# A nanobody against a ubiquitin-like domain from Rotaria

The starting design was a 126-residue nanobody set against a ubiquitin-like domain-containing protein from Rotaria.

Target sequence: MRDFLQKKNMNDDVYRYHMKVQIEYASDIHQIIIMSHQSICVRDLQMKLYELFSVPPNGQRLVYKGIDLHCYPNATLESLSFKNNSLIRFVGVRFQEYR

Starting nanobody: QVQLVESGGGLVQAGGSLRLSCAVSGRTSSNDAMGWFRQAPGKEREFVATIIWSIGDTLYADSVKGRFTISRDTAKNMVFLQMNSLKIEDTALYYCAVAPSSPIIAVDSVGSYKYWGQGTQVTVSS

Backbone model:
């Protein structure tokens, strides 16, 4: 059932369940696709960035349209009005070790 | 288990065109990402293009945008890469790859791709 509905609504996936997001990290742009049928929250994105760049969520600063996303881990990307090709600036700083 | 076989590589003069094919066998999910990567001698494998199997949405590396087109034929389980206006810098071993569906996929990262073909050589001469 679910597979048939997804196939039937393929173009809607781009607007509801599928979007391309760009992550700027260390002067490089990385392409990420959000594929879930359910809302993805900032924490979910933080966990993926941890996997990709080895920066734990508490060391991540994520900036989108001047908003510090890392302050809102439970906010969905949909609630933050992400569009296809939205750009997030990622400043990865390790805070795990100081004197 | 997914298997990938690339074909269509060869020797071509700069400015020419080639079409690469990738035959996909085994089970794939409708939301898998299908990608092309390339590796020149002495360099790391780099992203070329990706297509989402079910919806046909595409992404390209900046270096190939406007020259290369990725497409798929869902009925034949094929992925294609049309390469136009080829440059000497496009010389590489070209790989077809599959990134299994997940809620978030970094489509330009080699680590996202679980299944890889053996590659097909593209050589661009002056």
């Amino acid at each position: 059932m679910r597979d048939f509905l997804q196939k039937k609504n393929m173009n809607d996936d781009v607007y509801r369940y599928h979007m391309k997001v760009q992550i700027e990290y260390a002067s490089d742009i990385h392409q990420i696709i959000i594929m879930s049928h359910q809302s993805i929250c900032v924490r979910d994105l933080q966990m993926k960035l941890y996997e990709l760049f080895s920066v734990p969520p508490n060391g991540q600063r994520l900036v989108y349209k001047g908003i510090d996303l890392h302050c809102y881990p439970n906010a969905t990307l949909e609630s933050l009005s992400f569009k296809n090709n939205s750009l997030i600036r990622f400043v990865g700083v390790r805070f795990q070790e100081y004197r | 288990q997914v298997q990938l076989v690339e074909s269509g590589g060869g020797l071509v003069q700069a400015g020419g065109s080639l079409r690469l094919s990738c035959a996909v066998s085994g089970r794939t999910s409708s939301n898998d990402a299908m990608g092309w990567f390339r590796q020149a001698p002495g360099k790391e494998r780099e992203f070329v293009a990706t297509i989402i199997w079910s919806i046909g949405d595409t992404l390209y590396a900046d270096s190939v945008k406007g020259r290369f087109t990725i497409s798929r034929d869902t009925a034949k389980n094929m992925v294609f890469l049309q390469m136009n206006s080829l440059k000497i810098e496009d010389t590489a071993l070209y790989y077809c790859a599959v990134a299994p569906s997940s809620p978030i996929i970094a489509v330009d990262s080699v680590g996202s791709y679980k299944y890889w073909g053996q590659g097909t050589q593209v050589t661009v001469s002056s």

Every structure and outcome here was computed, and none was measured in an assay. Residues are numbered sequentially along each chain, not by an antibody scheme.

The nanobody's CDR3 ran alongside a target strand, with P103, I105 and V107 pairing backbone to backbone with target M35, I33 and Q31. Binder I104 and A106 reached toward the helix carrying target D44, K48 and L52. CDR2 covered target H18, K20, Q31, I33 and M35, while CDR1 also touched M35. Each round applied mutations to the running best, initially this design.

## The paired strand and the sheet face

Round 1 combined S102Y+V107Y. Binder S102 had only grazed target M35, whereas V107 paired with Q31 and rested against Q31 and I33. With these mutations, the predicted hold on the target loosened greatly. The variant could not be placed reliably. A large ring at 107 may have crowded the strand pairing, but either tyrosine could have been responsible.

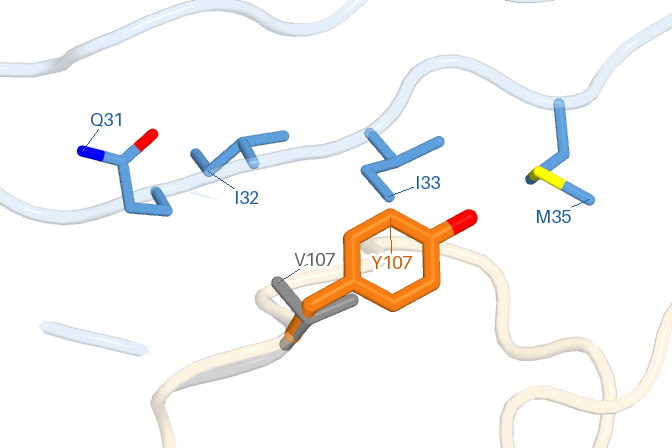
V107Y, overlaid on the earlier pose, near target Q31, I33 and M35, with the old side chain gray, the new one orange and target residues blue. Dashes in these pictures mark polar contacts in a single prediction; the discussion ignores those that don't recur across predictions.

Round 2 made I55T+L59Y in CDR2, where I55 lay against target H18 and L59 against K20, Q31 and I33. Under this pair, computed affinity moved downward. T55 scarcely reached H18, Y59 missed Q31, and the pose shifted. Binder I52 left I33, T58 lost its backbone hydrogen bond to K20, and V107 stopped packing against Q31, suggesting a disturbance across the sheet.

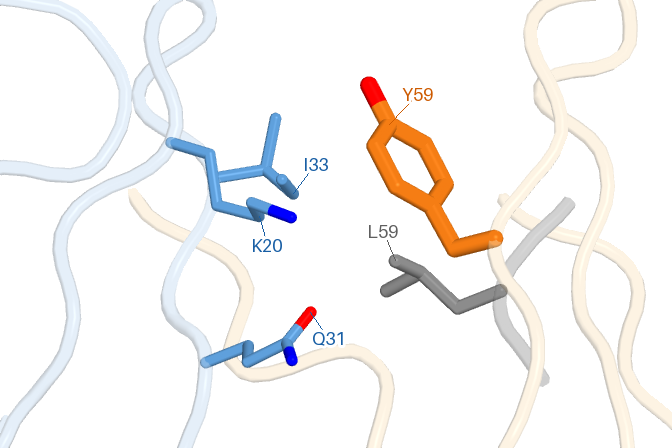
L59Y beside target K20, Q31 and I33.

Round 3 tested I52M, replacing an isoleucine that sat on target I33 and M35. The mutation was predicted to make the nanobody bind worse. No dependable pose emerged, although a flexible methionine might plausibly fit this nonpolar patch less snugly than a branched isoleucine.

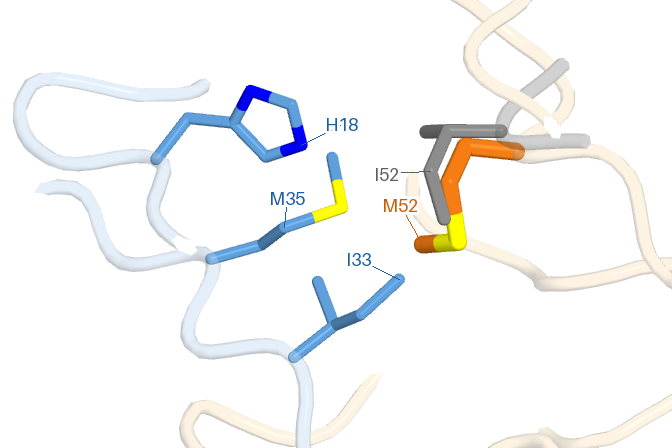
I52M near target H18, I33 and M35.

Round 4 turned to P103I, at the proline whose backbone bonded to that of target M35. When it was introduced, the modelled complex was much weaker, and its arrangement uncertain. Proline restricts backbone rotation, so it may have shaped CDR3 for pairing.

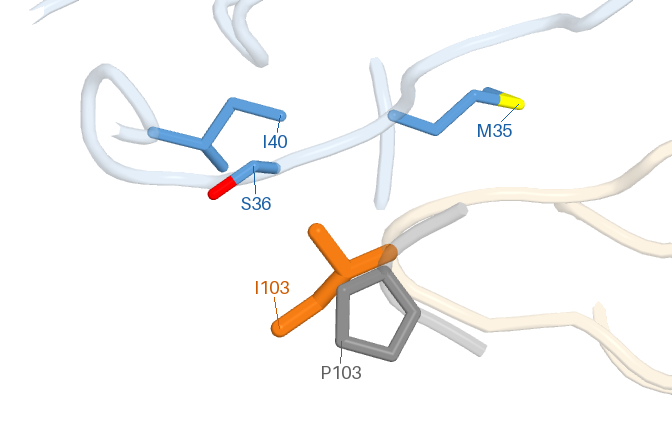
P103I near target M35, S36 and I40.

Round 5 brought D108L to the other end of the pairing. Binder D108 lay against target H30 and Q31 and hydrogen-bonded to the Q31 backbone. In the model, the mutation appeared to impair binding, and the nanobody's position was unresolved. A leucine side chain cannot form hydrogen bonds, which probably mattered beside an exposed strand edge.

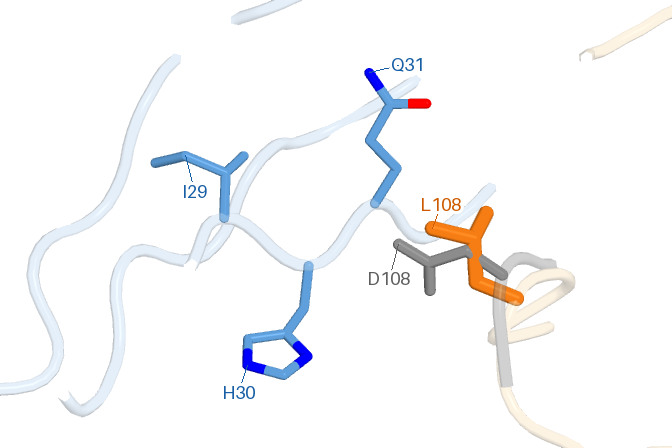
D108L near target I29, H30 and Q31.

## CDR2 and the neighboring loops

Round 6 paired W53S+D57T. Binder W53 had no lasting target contact, while D57 touched target H18 and formed a salt bridge with K20. For this variant, predicted affinity rose sharply, and it became the running best. S53 also stayed clear of the target and T57 merely brushed I33; the salt bridge and the T58 bond to K20 were gone. However, binder I55 now reached M35, I104 reached L45, and I105 packed against I33. Better nonpolar seating may have outweighed the polar losses, though neither mutation could be credited alone.

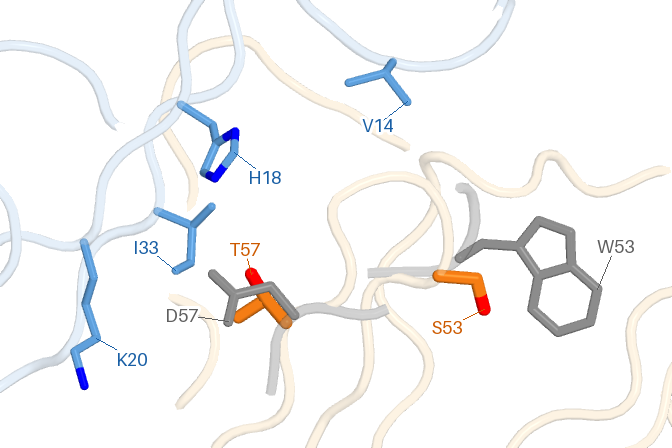
W53S+D57T with target V14, H18, K20 and I33.

Round 7 tried N31S+I55D. In the running best, N31 leaned on target Y15, and I55 on H18 and M35. With these mutations, the computed hold loosened considerably. S31 hydrogen-bonded to Y15 and D55 to H18, but position 55 lost M35 and I104 lost L45. The new bonds probably could not repay the lost packing and the cost of taking a carboxylate partly out of water.

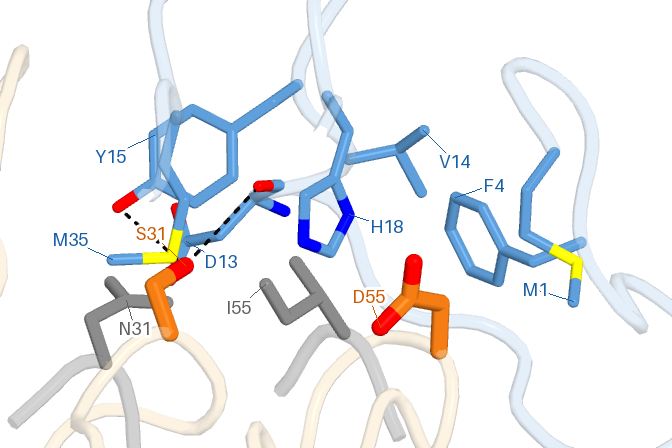
N31S+I55D near target V14, Y15, H18 and M35.

Round 8 changed both ends of the paired strand with P103M+D108H. Binder P103 had bonded to target M35, and D108 had engaged H30 and Q31. Under these changes, modelled affinity moved steeply downward. M103 kept the backbone bond and added contacts with S36 and I40, but H108 retained only packing against Q31. The V107 backbone bond broke, I104 left L45, and I105 no longer packed against I33, as though the strand had begun to peel away.

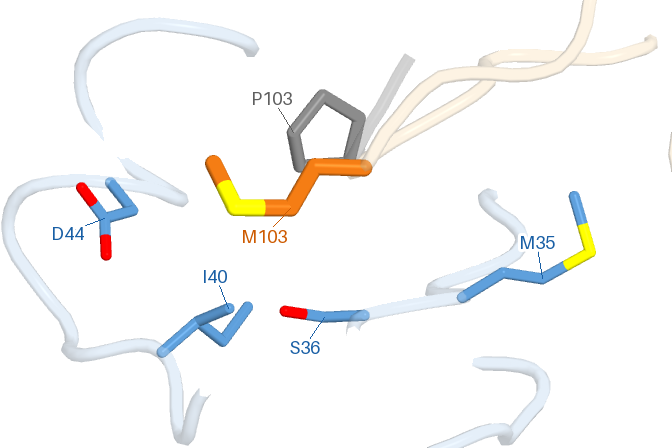
P103M near target M35, S36, I40 and D44.

Round 9 combined S30R+I52L. Binder S30 had no persistent partner, and I52 covered target I33 and M35. The prediction was that the pair made the nanobody bind worse. R30 formed a salt bridge with target D13, and L52 kept isoleucine's partners, so the contacts did not explain the decline.

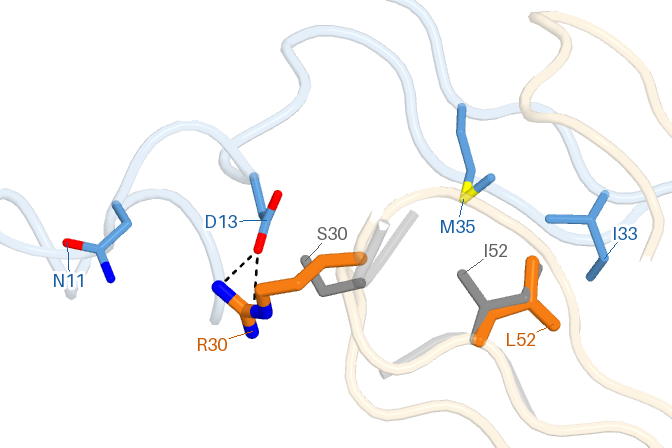
S30R+I52L with target N11, D13, I33 and M35.

## The helix side and the sheet face

Round 10 applied P103L+I104K. Next to the P103 bond with target M35, binder I104 nestled among I40, D44, L45 and K48, its backbone hydrogen-bonding to K48. When the pair was introduced, the predicted complex was far weaker, with no trustworthy placement. Although target D44 was nearby, lysine would have brought charge to I40 and L45 and a like charge to K48. Losing the proline could also have accounted for the result.

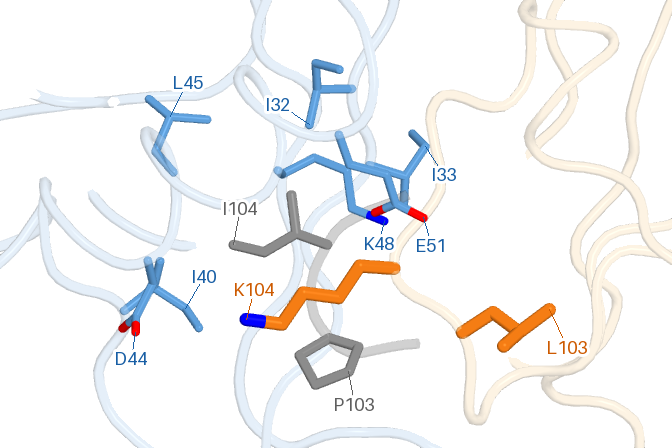
P103L+I104K, overlaid on the earlier pose, near target I40, D44, L45 and K48.

Round 11 made I52A+L59Y, where binder I52 touched target I33 and M35, and L59 touched K20 and I33. As modelled, the pair appeared to impair binding severely. A52 reached only M35 and Y59 only I33, while I55 lost M35 and I105 lost its packing against I33. Alanine was probably too short to cover the patch, though the tyrosine may have contributed.

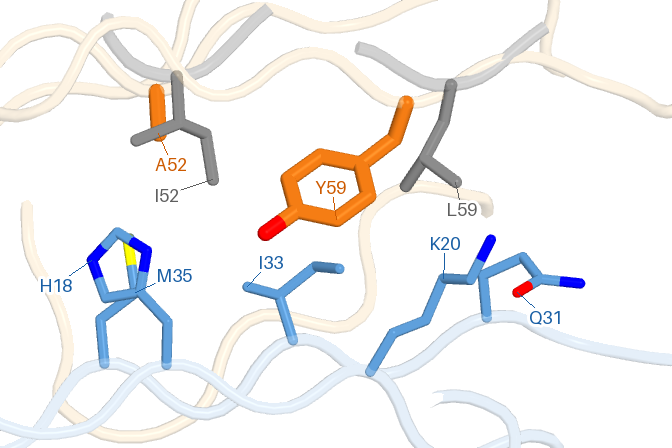
I52A+L59Y with target H18, K20, Q31, I33 and M35.

Round 12 examined L59Y alone, again replacing the leucine against target K20 and I33. For this variant, computed affinity fell far below that of the running best. Y59 kept both partners, but I52 lost I33 and V107 lost its packing against Q31, as in round 2. The ring seemed to hold its neighbors away from the sheet.

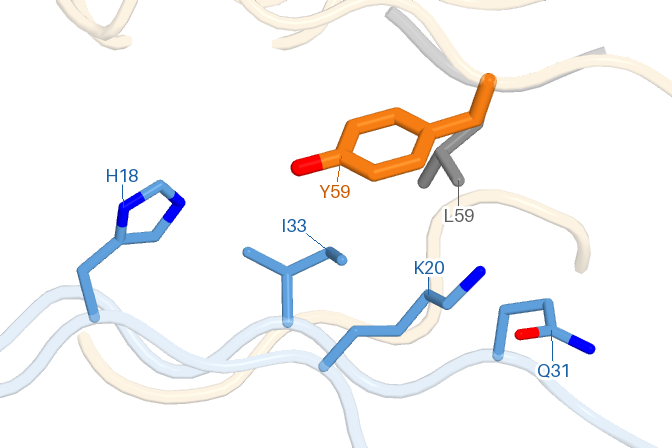
L59Y near target H18, K20, Q31 and I33.

## The rim and the strand edge at H30

Round 13 joined S54G+S109T. Binder S54 made no consistent target contact, and S109 only skimmed target L52. With these mutations, the predicted hold tightened, and both were carried forward. G54 remained without a partner, while T109 hydrogen-bonded to target H30. That bond may have secured the end of the pairing, or glycine may have eased the CDR2 turn; the round did not separate them.

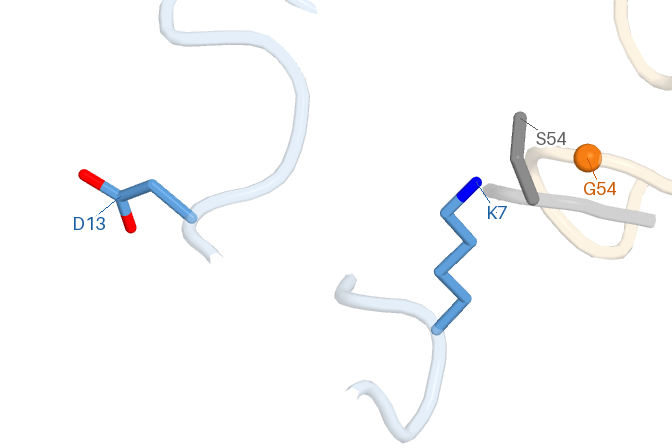
S54G with target K7 and D13.

Round 14 tested D108Y, at the aspartate that touched target H30 and Q31 and bonded to the Q31 backbone. Under this mutation, expected affinity moved markedly downward. Y108 touched and hydrogen-bonded to Q31 but lost H30. Binder N31, L59 and I104 gained contacts with M35, I33 and I32 respectively, while N31 and I55 both let go of Y15. The bulky ring apparently unsettled distant parts of the interface.

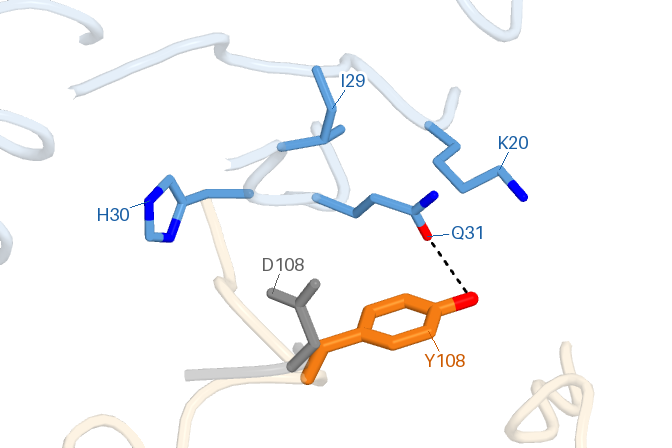
D108Y near target K20, I29, H30 and Q31.

Round 15 combined S101K+A106S. Binder S101 lightly touched target Y15 and M35, and A106 rested on L52. The pair was predicted to make the nanobody bind worse. K101 only brushed M35, and S106 still met L52. A hydroxyl may have suited that leucine less than a methyl did, but the contacts changed too little to establish a cause.

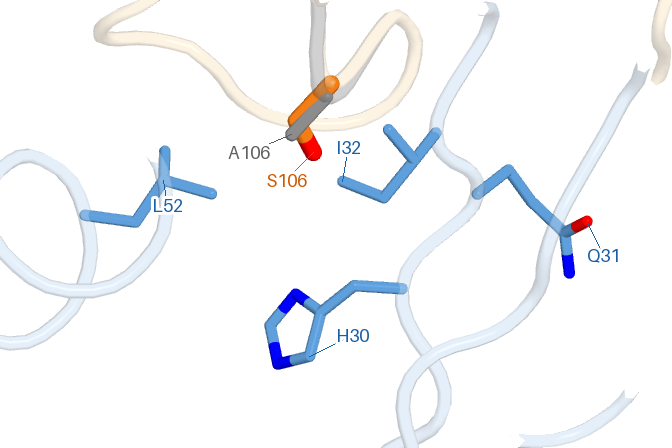
A106S near target H30, Q31, I32 and L52.

Round 16 tried D108N, with the aspartate still against target H30 and Q31 and bonded to the Q31 backbone. When it was introduced, the modelled complex was tighter, and the variant became the running best. N108 preserved those contacts and added a hydrogen bond to the I29 backbone. Asparagine is close to aspartate in size but can donate as well as accept hydrogen bonds, which likely suited the strand edge better than leucine or a ring.

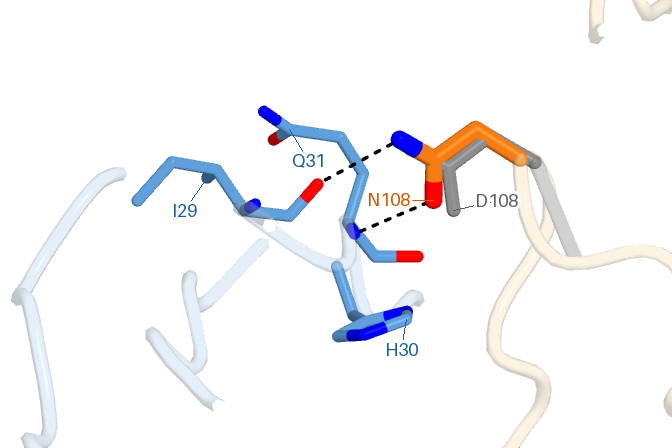
D108N beside target I29, H30 and Q31.

## The whole interface

The best design overall carried W53S+S54G+D57T+D108N+S109T. It was predicted to bind far better than the start, with a confidently modelled interface.

Final nanobody: QVQLVESGGGLVQAGGSLRLSCAVSGRTSSNDAMGWFRQAPGKEREFVATIISGIGTTLYADSVKGRFTISRDTAKNMVFLQMNSLKIEDTALYYCAVAPSSPIIAVNTVGSYKYWGQGTQVTVSS

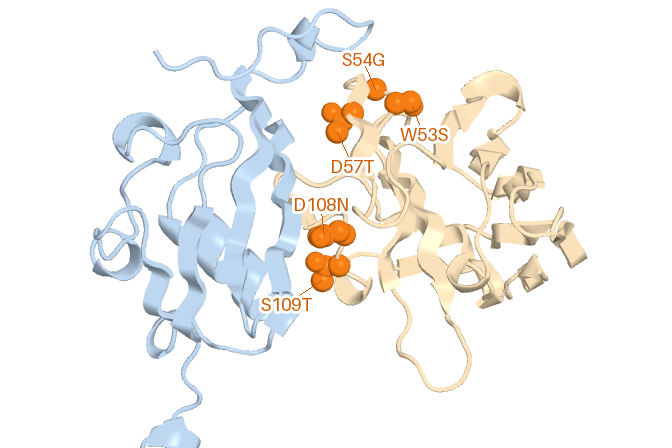
The final complex, with the target pale blue, the binder pale orange and side chains that differ from the start as orange spheres.

The predictions favored a binder that pairs its backbone with target Q31, I33 and M35, through proline at 103, isoleucine at 105 and valine at 107. They favored branched nonpolar side chains around that strand: I52 over target I33 and M35, I55 against Y15, H18 and M35, L59 near Q31, and I104 beside I40 and L45. At the strand's end, they favored compact polar residues, with N108 bonding to the I29 and Q31 backbones and T109 to H30. Binder N31 also bonded to Y15, and K114, never varied, formed a salt bridge with E51. Small residues at 53, 54 and 57 accompanied the gains, and the salt bridge to K20 appeared dispensable.

The clearest things to avoid were tyrosine at 59, leucine or tyrosine at 108, and replacing I52 or P103. Evidence from paired mutations also argued against a ring at 107, charge at 55 or 104, and new polar contacts gained at the expense of nonpolar packing.